# A minibinder against a DUF177 domain-containing protein

A tryptophan in a loop of the target, a DUF177 domain-containing protein from Eisenbacteria bacterium, is the landmark of this site. Its broad indole ring offers both a packing surface and a hydrogen-bond donor. The binder is a helical minibinder of 67 residues. All structures and binding effects described here are computed predictions, not measurements.

Target sequence: MDPHAPFLLRLSTVEEGESHREMVGSPEELAFQGDGFEPEGPISFRARIYRIGDRMEIRGPVRTKVRQTCGRCLEPVVSEVEAEVRVFAEPPDSRDPREREEVREDDLGIVYHDGQSVDLTDEVRQVLLVEVPWHPTCREDCRGLCPRCGANRNGDGCACTEDPVDPRWRALLDLREKAEE

Starting binder: QRYISYYELYKVAKEFALEYREEARENGKASEEELEKELEELLEEYEGYSKSAKENVLKKVIRKAFQ

This is the structural model for those sequences.
Amino acid sequence: MDPHAPFLLRLSTVEEGESHREMVGSPEELAFQGDGFEPEGPISFRARIYRIGDRMEIRGPVRTKVRQTCGRCLEPVVSEVEAEVRVFAEPPDSRDPREREEVREDDLGIVYHDGQSVDLTDEVRQVLLVEVPWHPTCREDCRGLCPRCGANRNGDGCACTEDPVDPRWRALLDLREKAEE
Amino acid sequence: QRYISYYELYKVAKEFALEYREEARENGKASEEELEKELEELLEEYEGYSKSAKENVLKKVIRKAFQ
């Protein structure tokens, strides 16, 4: 439970005006987990910070990798996931639930700091989760599995002989394959 | 009472869209405009998010649901 330190920003270390920070954490440290994928590496955030007094805007790309199952051939696939963080950190005595609702345009969030640090863990986790693919493919031209024997058609593993197919059936098969993309 | 995280808002929309798509396949009727309208109505029930944030969720879900 100890360190949410990778994505904890200490105010005493943040200069007035513009500065930059790179933060790296593990999926475990961010509780980065969900349905349909496995984490496949560290989570990195390259933040630009604009500070004025005890308020700051923190923005930049966050990146990681996830492992999933190809939607066509069922082989493992590793996808790069990139999301954009943009949060506005405010002091605790400025909290007004209704005002925060009005400031959430364009995915902008408000994080309230405790006067000492800003914890970005929840925001980083959430923007990444939203960007995880629903049905990734291992490659754009993945041929999938043979409908007859189940072999992976991207290699030399299928020995099924091609039987003649009525052109009308061929057209239907092509439409079905496009619809499942 | 219905304050949820941004990811939970996205999941609500995603699950709705997946269910809609399955029903549309069974009924042979699917409309991006209809799903968009229903998602707008669904997401309006959640407070704590701007119209722009909800629109972003809706656009992401629609794009993934229809290609």

The tryptophan is target W134, and binder residues Y10, K14 and L18 of helix 1 and V61, K64 and A65 of helix 3 gather around it. Binder Y6 and Y7 rest on a neighbouring target helix carrying Q126, L129, V130 and E131, while binder S50 reaches E105 in an acidic target loop. Each mutant is made from, and compared with, the best design so far, called the working design.

## The W134 loop and its neighbouring helix

The binding prediction for K14S, N56I and K64R together is weaker than for the starting design. Binder K14 and K64 originally pack on target W134, K64 also hydrogen-bonds to the V130 and V132 backbone, and N56 has no steady contact. The mutant cannot be placed reliably. Disturbing the tryptophan's neighbours may be responsible, but no single mutation can be blamed.

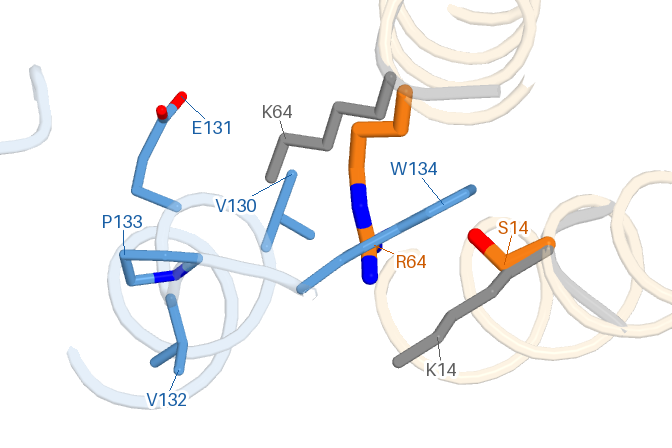
K64R and K14S, laid onto the earlier pose near target V130, V132 and W134, with old side chains gray, new ones orange and target residues blue. The close-ups each come from a single predicted structure, whose polar contacts are dashed; the text goes by what most predictions agree on, which may be fewer bonds.

After Y6H, predicted affinity is about the same, and the working design stays. Binder Y6 packs on target V130 and makes a backbone hydrogen bond to Q126. Histidine only grazes D107, the binder shifts, and Y7 loses its own bond to Q126. The contacts do not explain why these losses cost so little.

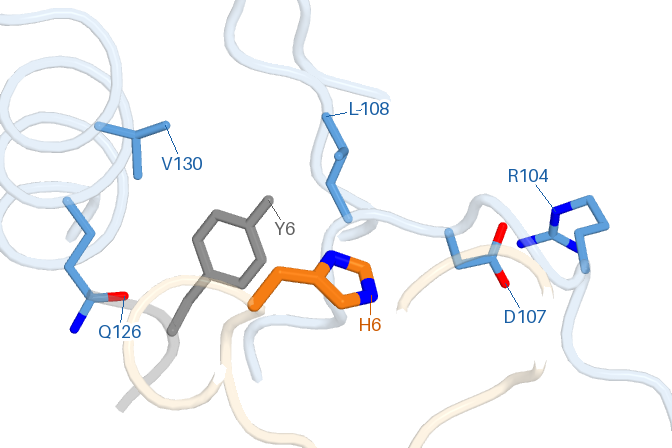
Y6H with target D107, Q126 and V130.

With G48A, the binder's modelled hold tightens, and this mutant becomes the working design. Neither residue at this binder loop position touches the target steadily, and S50 stops packing on target E105. Alanine restricts the backbone more than glycine, so the benefit may come from a steadier loop.

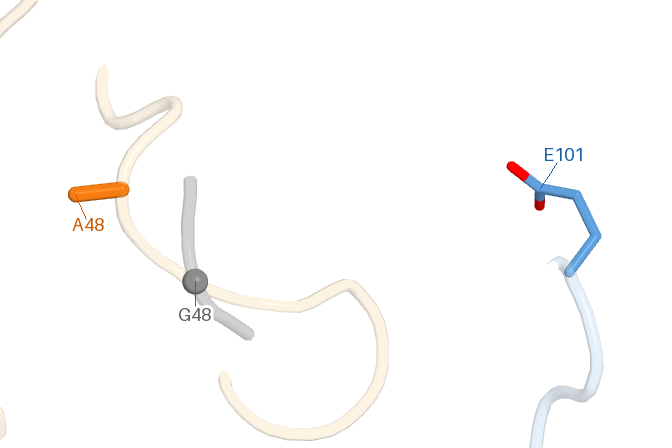
G48A with target E101.

If V61Q is made, the working design is expected to remain by far the better binder. Valine in binder helix 3 packs on target W134, whereas the glutamine mutant has no dependable placement. A longer, polar side chain probably fits poorly where a compact hydrocarbon meets the ring.

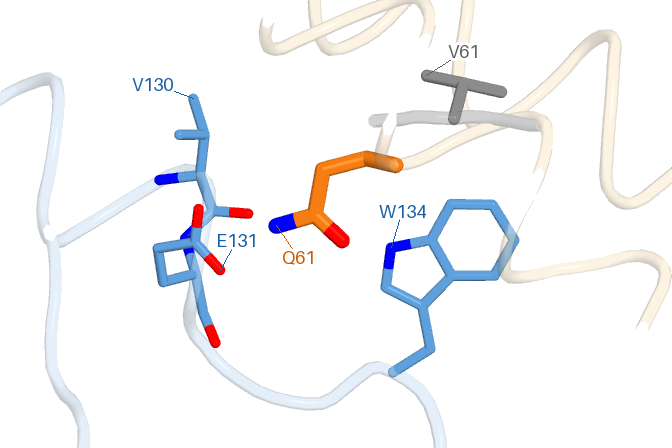
V61Q, laid onto the earlier pose, with target V130, E131 and W134.

For S5T, the prediction is weakened binding. Serine and threonine, just ahead of binder helix 1, both only brush target Q126, although the pose shifts and S50 regains its packing on E105. The added branch might disturb the start of the helix, but the contacts give no clear cause.

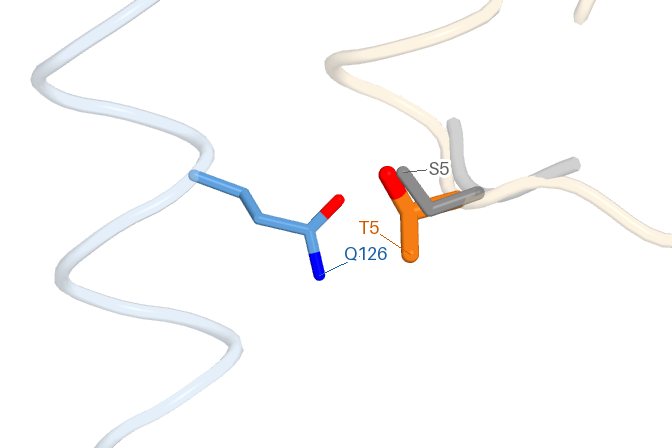
S5T near target Q126, with the old binder laid onto the new pose.

After L18I, computed affinity is lower. Both isomers pack on target W134 from binder helix 1, but the binder settles differently with isoleucine. Branching closer to the backbone may suit the ring or the helix less well, suggesting that shape matters here as well as hydrophobicity.

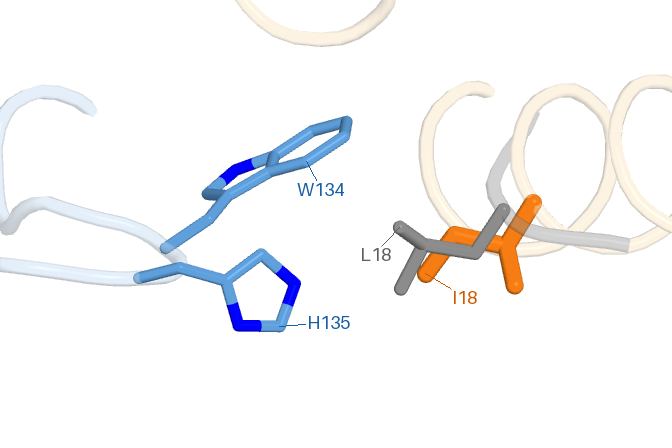
L18I with target W134 and H135.

## Binder helix 3 and the loop before it

With Y49Q and K64Q, the predicted grip tightens, and both mutations enter the working design. Binder position 49 has no steady contact before or after. Q64 keeps the packing on target W134 but gives up lysine's hydrogen bonds to the backbone of V130, E131 and V132. A neutral amide may be cheaper to bury than a charge, though either mutation could account for the gain.

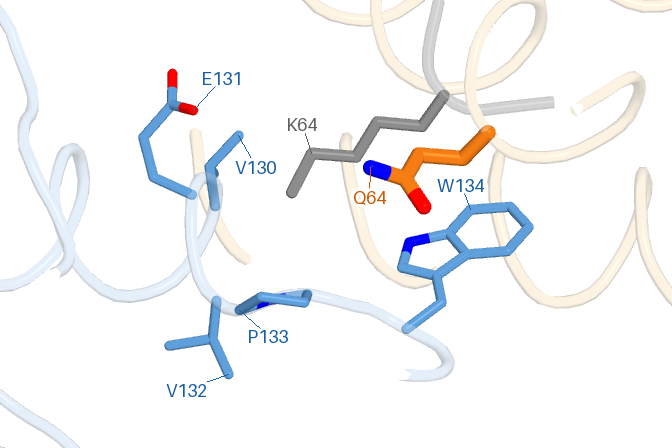
K64Q with target V130, E131, V132 and W134.

Adding A53M is predicted to outperform the working design, so it is carried forward. Neither alanine nor methionine at this position in binder helix 3 contacts the target consistently. The larger side chain might improve the binder's own packing, but no new contact explains the result.

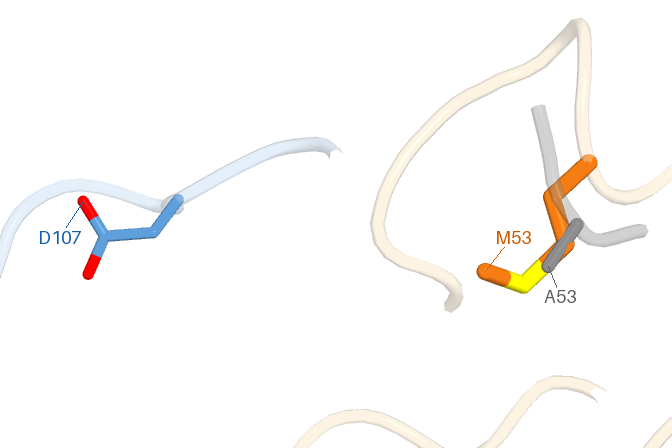
A53M with target D107.

The binding prediction for R63K is essentially unchanged, and arginine stays. The pose shifts, but neither residue in binder helix 3 holds a steady target contact. Exchanging one long, positive side chain for another appears to matter little here.

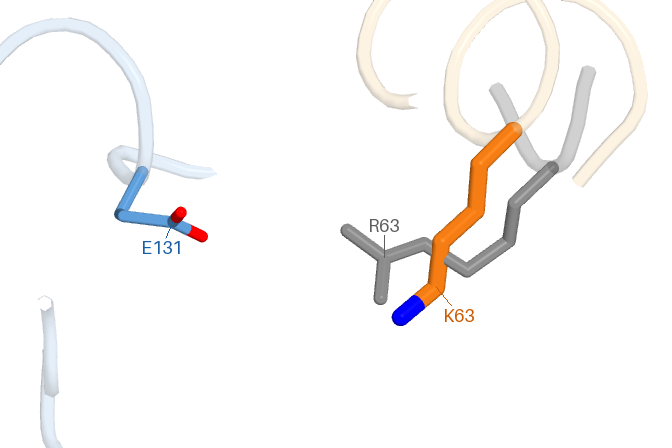
R63K with target E131.

## Around target V130

After Y10V and S50V, expected affinity is much lower. Binder Y10 packs on target V130 and W134 and hydrogen-bonds to both, through the backbone in the case of V130. S50 has no steady contact at this stage. The mutant yields no trustworthy binding geometry. Losing the tyrosine's reach and hydroxyl is the likelier cause, but the mutations are not tested separately.

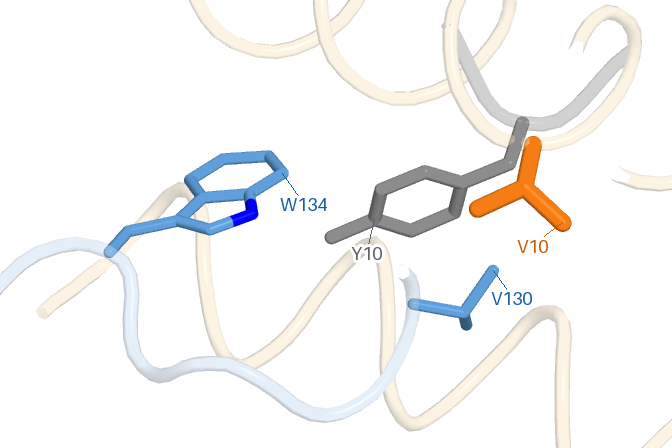
Y10V, laid onto the earlier pose, with target V130 and W134.

With Y6N, the modelled hold loosens sharply. Binder Y6 now packs on target Q126, V127 and V130, while asparagine makes no lasting contact. The hydrogen bonds from binder positions 5, 6 and 7 to Q126 disappear, and new packing of A17 on W134 and K51 on E105 does not compensate. A small amide seems a poor substitute for a ring.

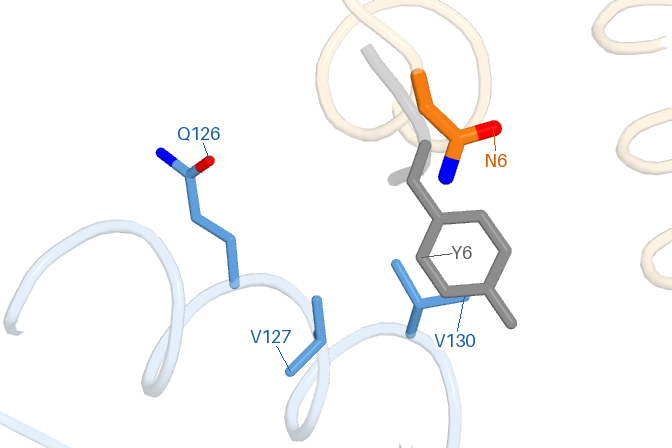
Y6N with target Q126, V127 and V130.

If Y6W is introduced, the working design is predicted to stay the better binder. Tryptophan preserves the packing on target Q126, V127 and V130, but the same hydrogen bonds to Q126 are lost. Elsewhere, binder Y7 gains packing on V130, A17 packs on W134, and Q64 bonds to the V130 backbone. The bulkier ring may cover the patch while unseating the start of helix 1.

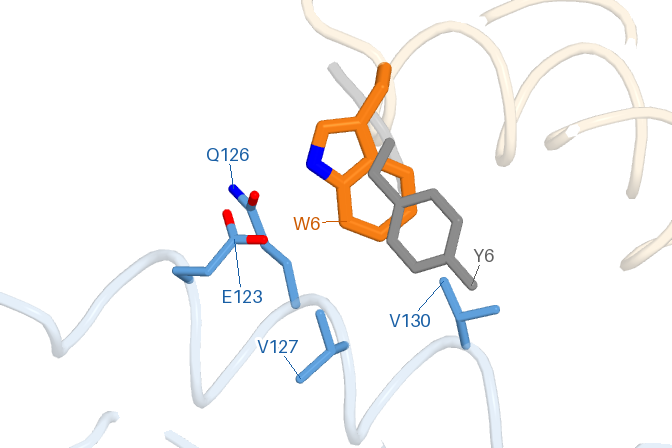
Y6W with target Q126, V127 and V130.

For Q64Y, predicted binding is greatly weakened. In the working design, binder Q64 now hydrogen-bonds to the backbone of target V132 and W134 and packs on P133 and W134. Tyrosine retains only the W134 packing, the pose shifts, and binder A65 loses that ring. A rigid aromatic probably crowds a spot that a slender, flexible side chain can reach.

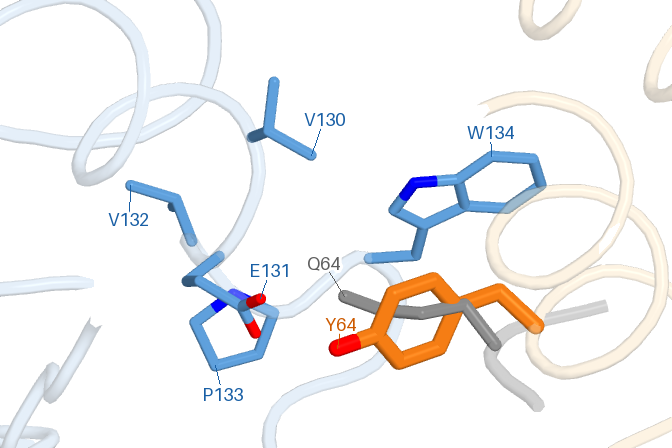
Q64Y with target V132, P133 and W134.

## The polar margins of the site

After S5N, R21L and N56R, computed affinity is higher, and all three join the working design. Binder N5 packs on target Q126, where serine hydrogen-bonds. L21 in helix 1 grazes W134, where arginine brushes both W134 and H135. R56 in helix 3 lightly touches E84 and V127, whereas asparagine has no steady partner. Binder Q64 gains a bond to the V130 backbone, and Y10 loses its W134 packing. Positive charge near acidic target residues may help, but the credit cannot be divided.

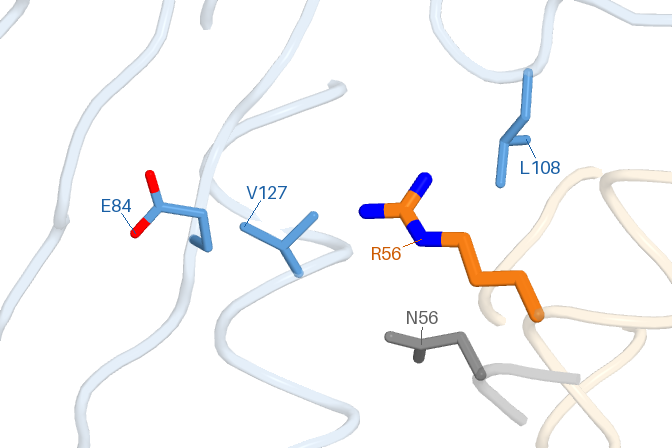
N56R with target E84, L108 and V127.

With Y6R, the expected hold becomes far looser. Arginine forms a salt bridge with target E123 in place of tyrosine's packing on Q126 and V130 and its backbone bond to Q126. The binder shifts, Y3 reaches target E102 and D106, and N5 and Y7 lose contacts with Q126. The charge may draw this end of the binder out of position. Among the replacements at position 6, those with rings fare best.

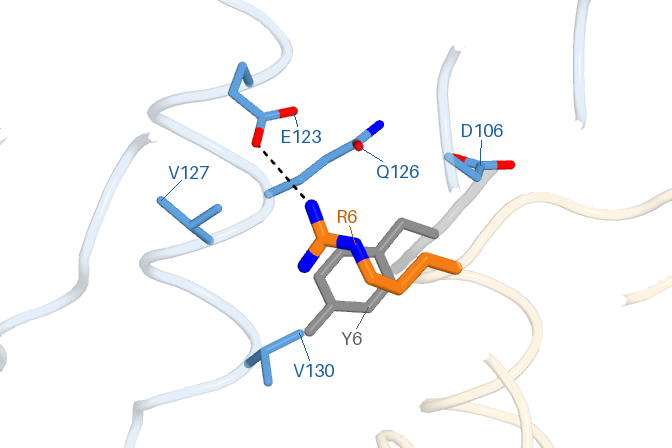
Y6R with target E123, Q126 and V130.

Should M53G be made, the working design is expected to bind better than the mutant. Neither side has a steady target contact at binder position 53. Glycine tends to destabilize helices, and since methionine also beats alanine, side-chain bulk may help support helix 3.

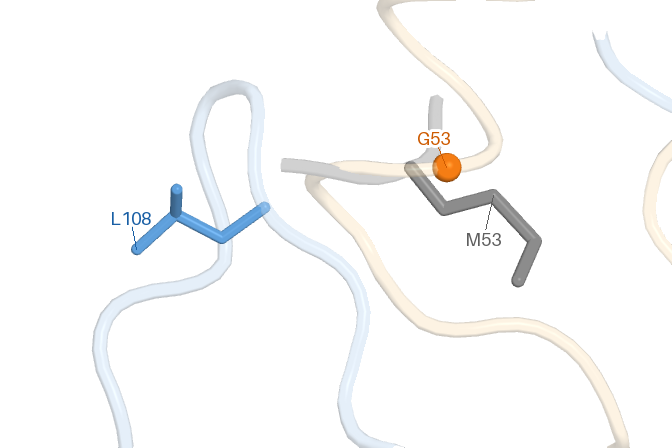
M53G with target L108.

The binding prediction for K60Q is about level, and lysine stays. K60 in binder helix 3 packs on target E131 and forms a salt bridge with it. Glutamine instead hydrogen-bonds to E131 and the V130 backbone, and packs on V130. The even trade suggests that the charge pair is dispensable.

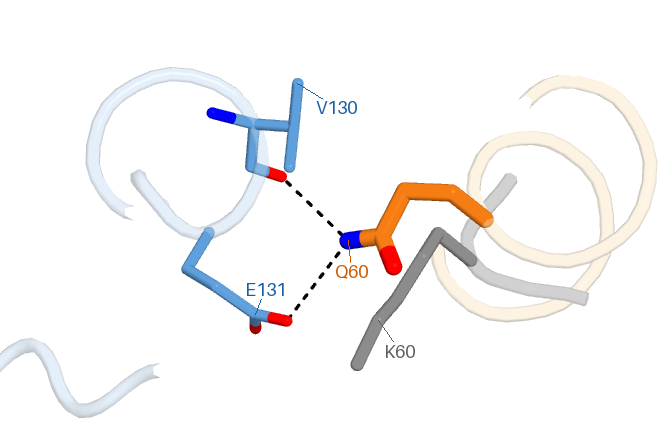
K60Q with target V130 and E131.

After K60I, predicted affinity is higher, and the mutation is kept. Isoleucine abandons target E131 and packs on V130. Binder Y6 gains packing on L108, and Q49 packs on I110 and bonds to its backbone, while Y10 loses its bond to the V130 backbone. Since glutamine also reaches V130 without a gain, a fully nonpolar side chain is probably the better match.

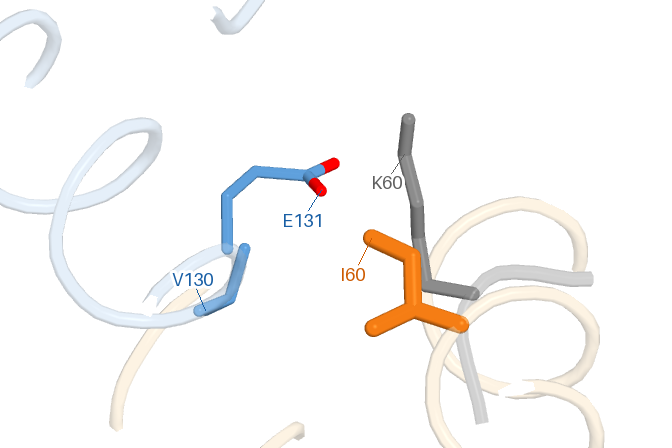
K60I with target V130 and E131.

## The whole interface

The best design carries S5N, R21L, G48A, Y49Q, A53M, N56R, K60I and K64Q. It is predicted to bind far better than the start, with a confidently modelled interface.

Final binder: QRYINYYELYKVAKEFALEYLEEARENGKASEEELEKELEELLEEYEAQSKSMKERVLKIVIRQAFQ

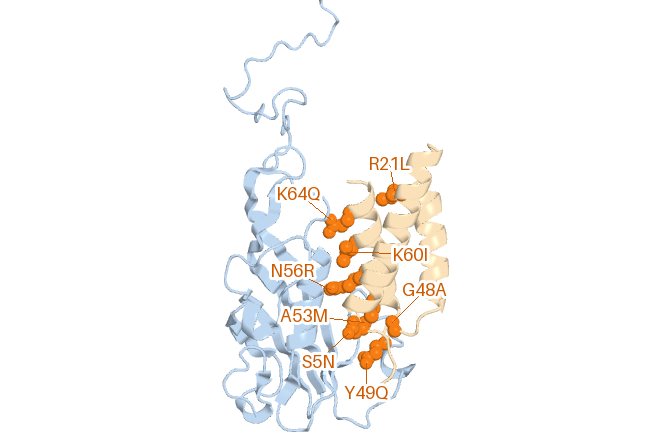
The final complex, with the target pale blue, the binder pale orange and side chains that differ from the start shown as orange spheres.

Around target W134, the predictions favor close, well-shaped packing, with valine at binder position 61 and leucine at 18, accompanied by K14 and A65. At 64 they favor glutamine over tyrosine, its amide reaching the target backbone beside the ring. Binder Y10 links V130 to W134, although its role is not tested alone.

Along the target helix, they favor tyrosine at binder position 6, with the backbones of Y6 and Y7 bonded to Q126, and isoleucine at 60 against V130. Near the acidic loop, they favor alanine over glycine at 48 and methionine at 53, which packs on target L108 in the final model. That model also pairs binder R56 with D106, R63 with E131, S50 and S52 with D107, and Q49 with I110, though the individual value of these contacts is unknown.

The changes to avoid, by these predictions, are asparagine, arginine or tryptophan at binder position 6, glutamine at 61, tyrosine at 64, glycine at 53, and branching next to the backbone at 5 or 18.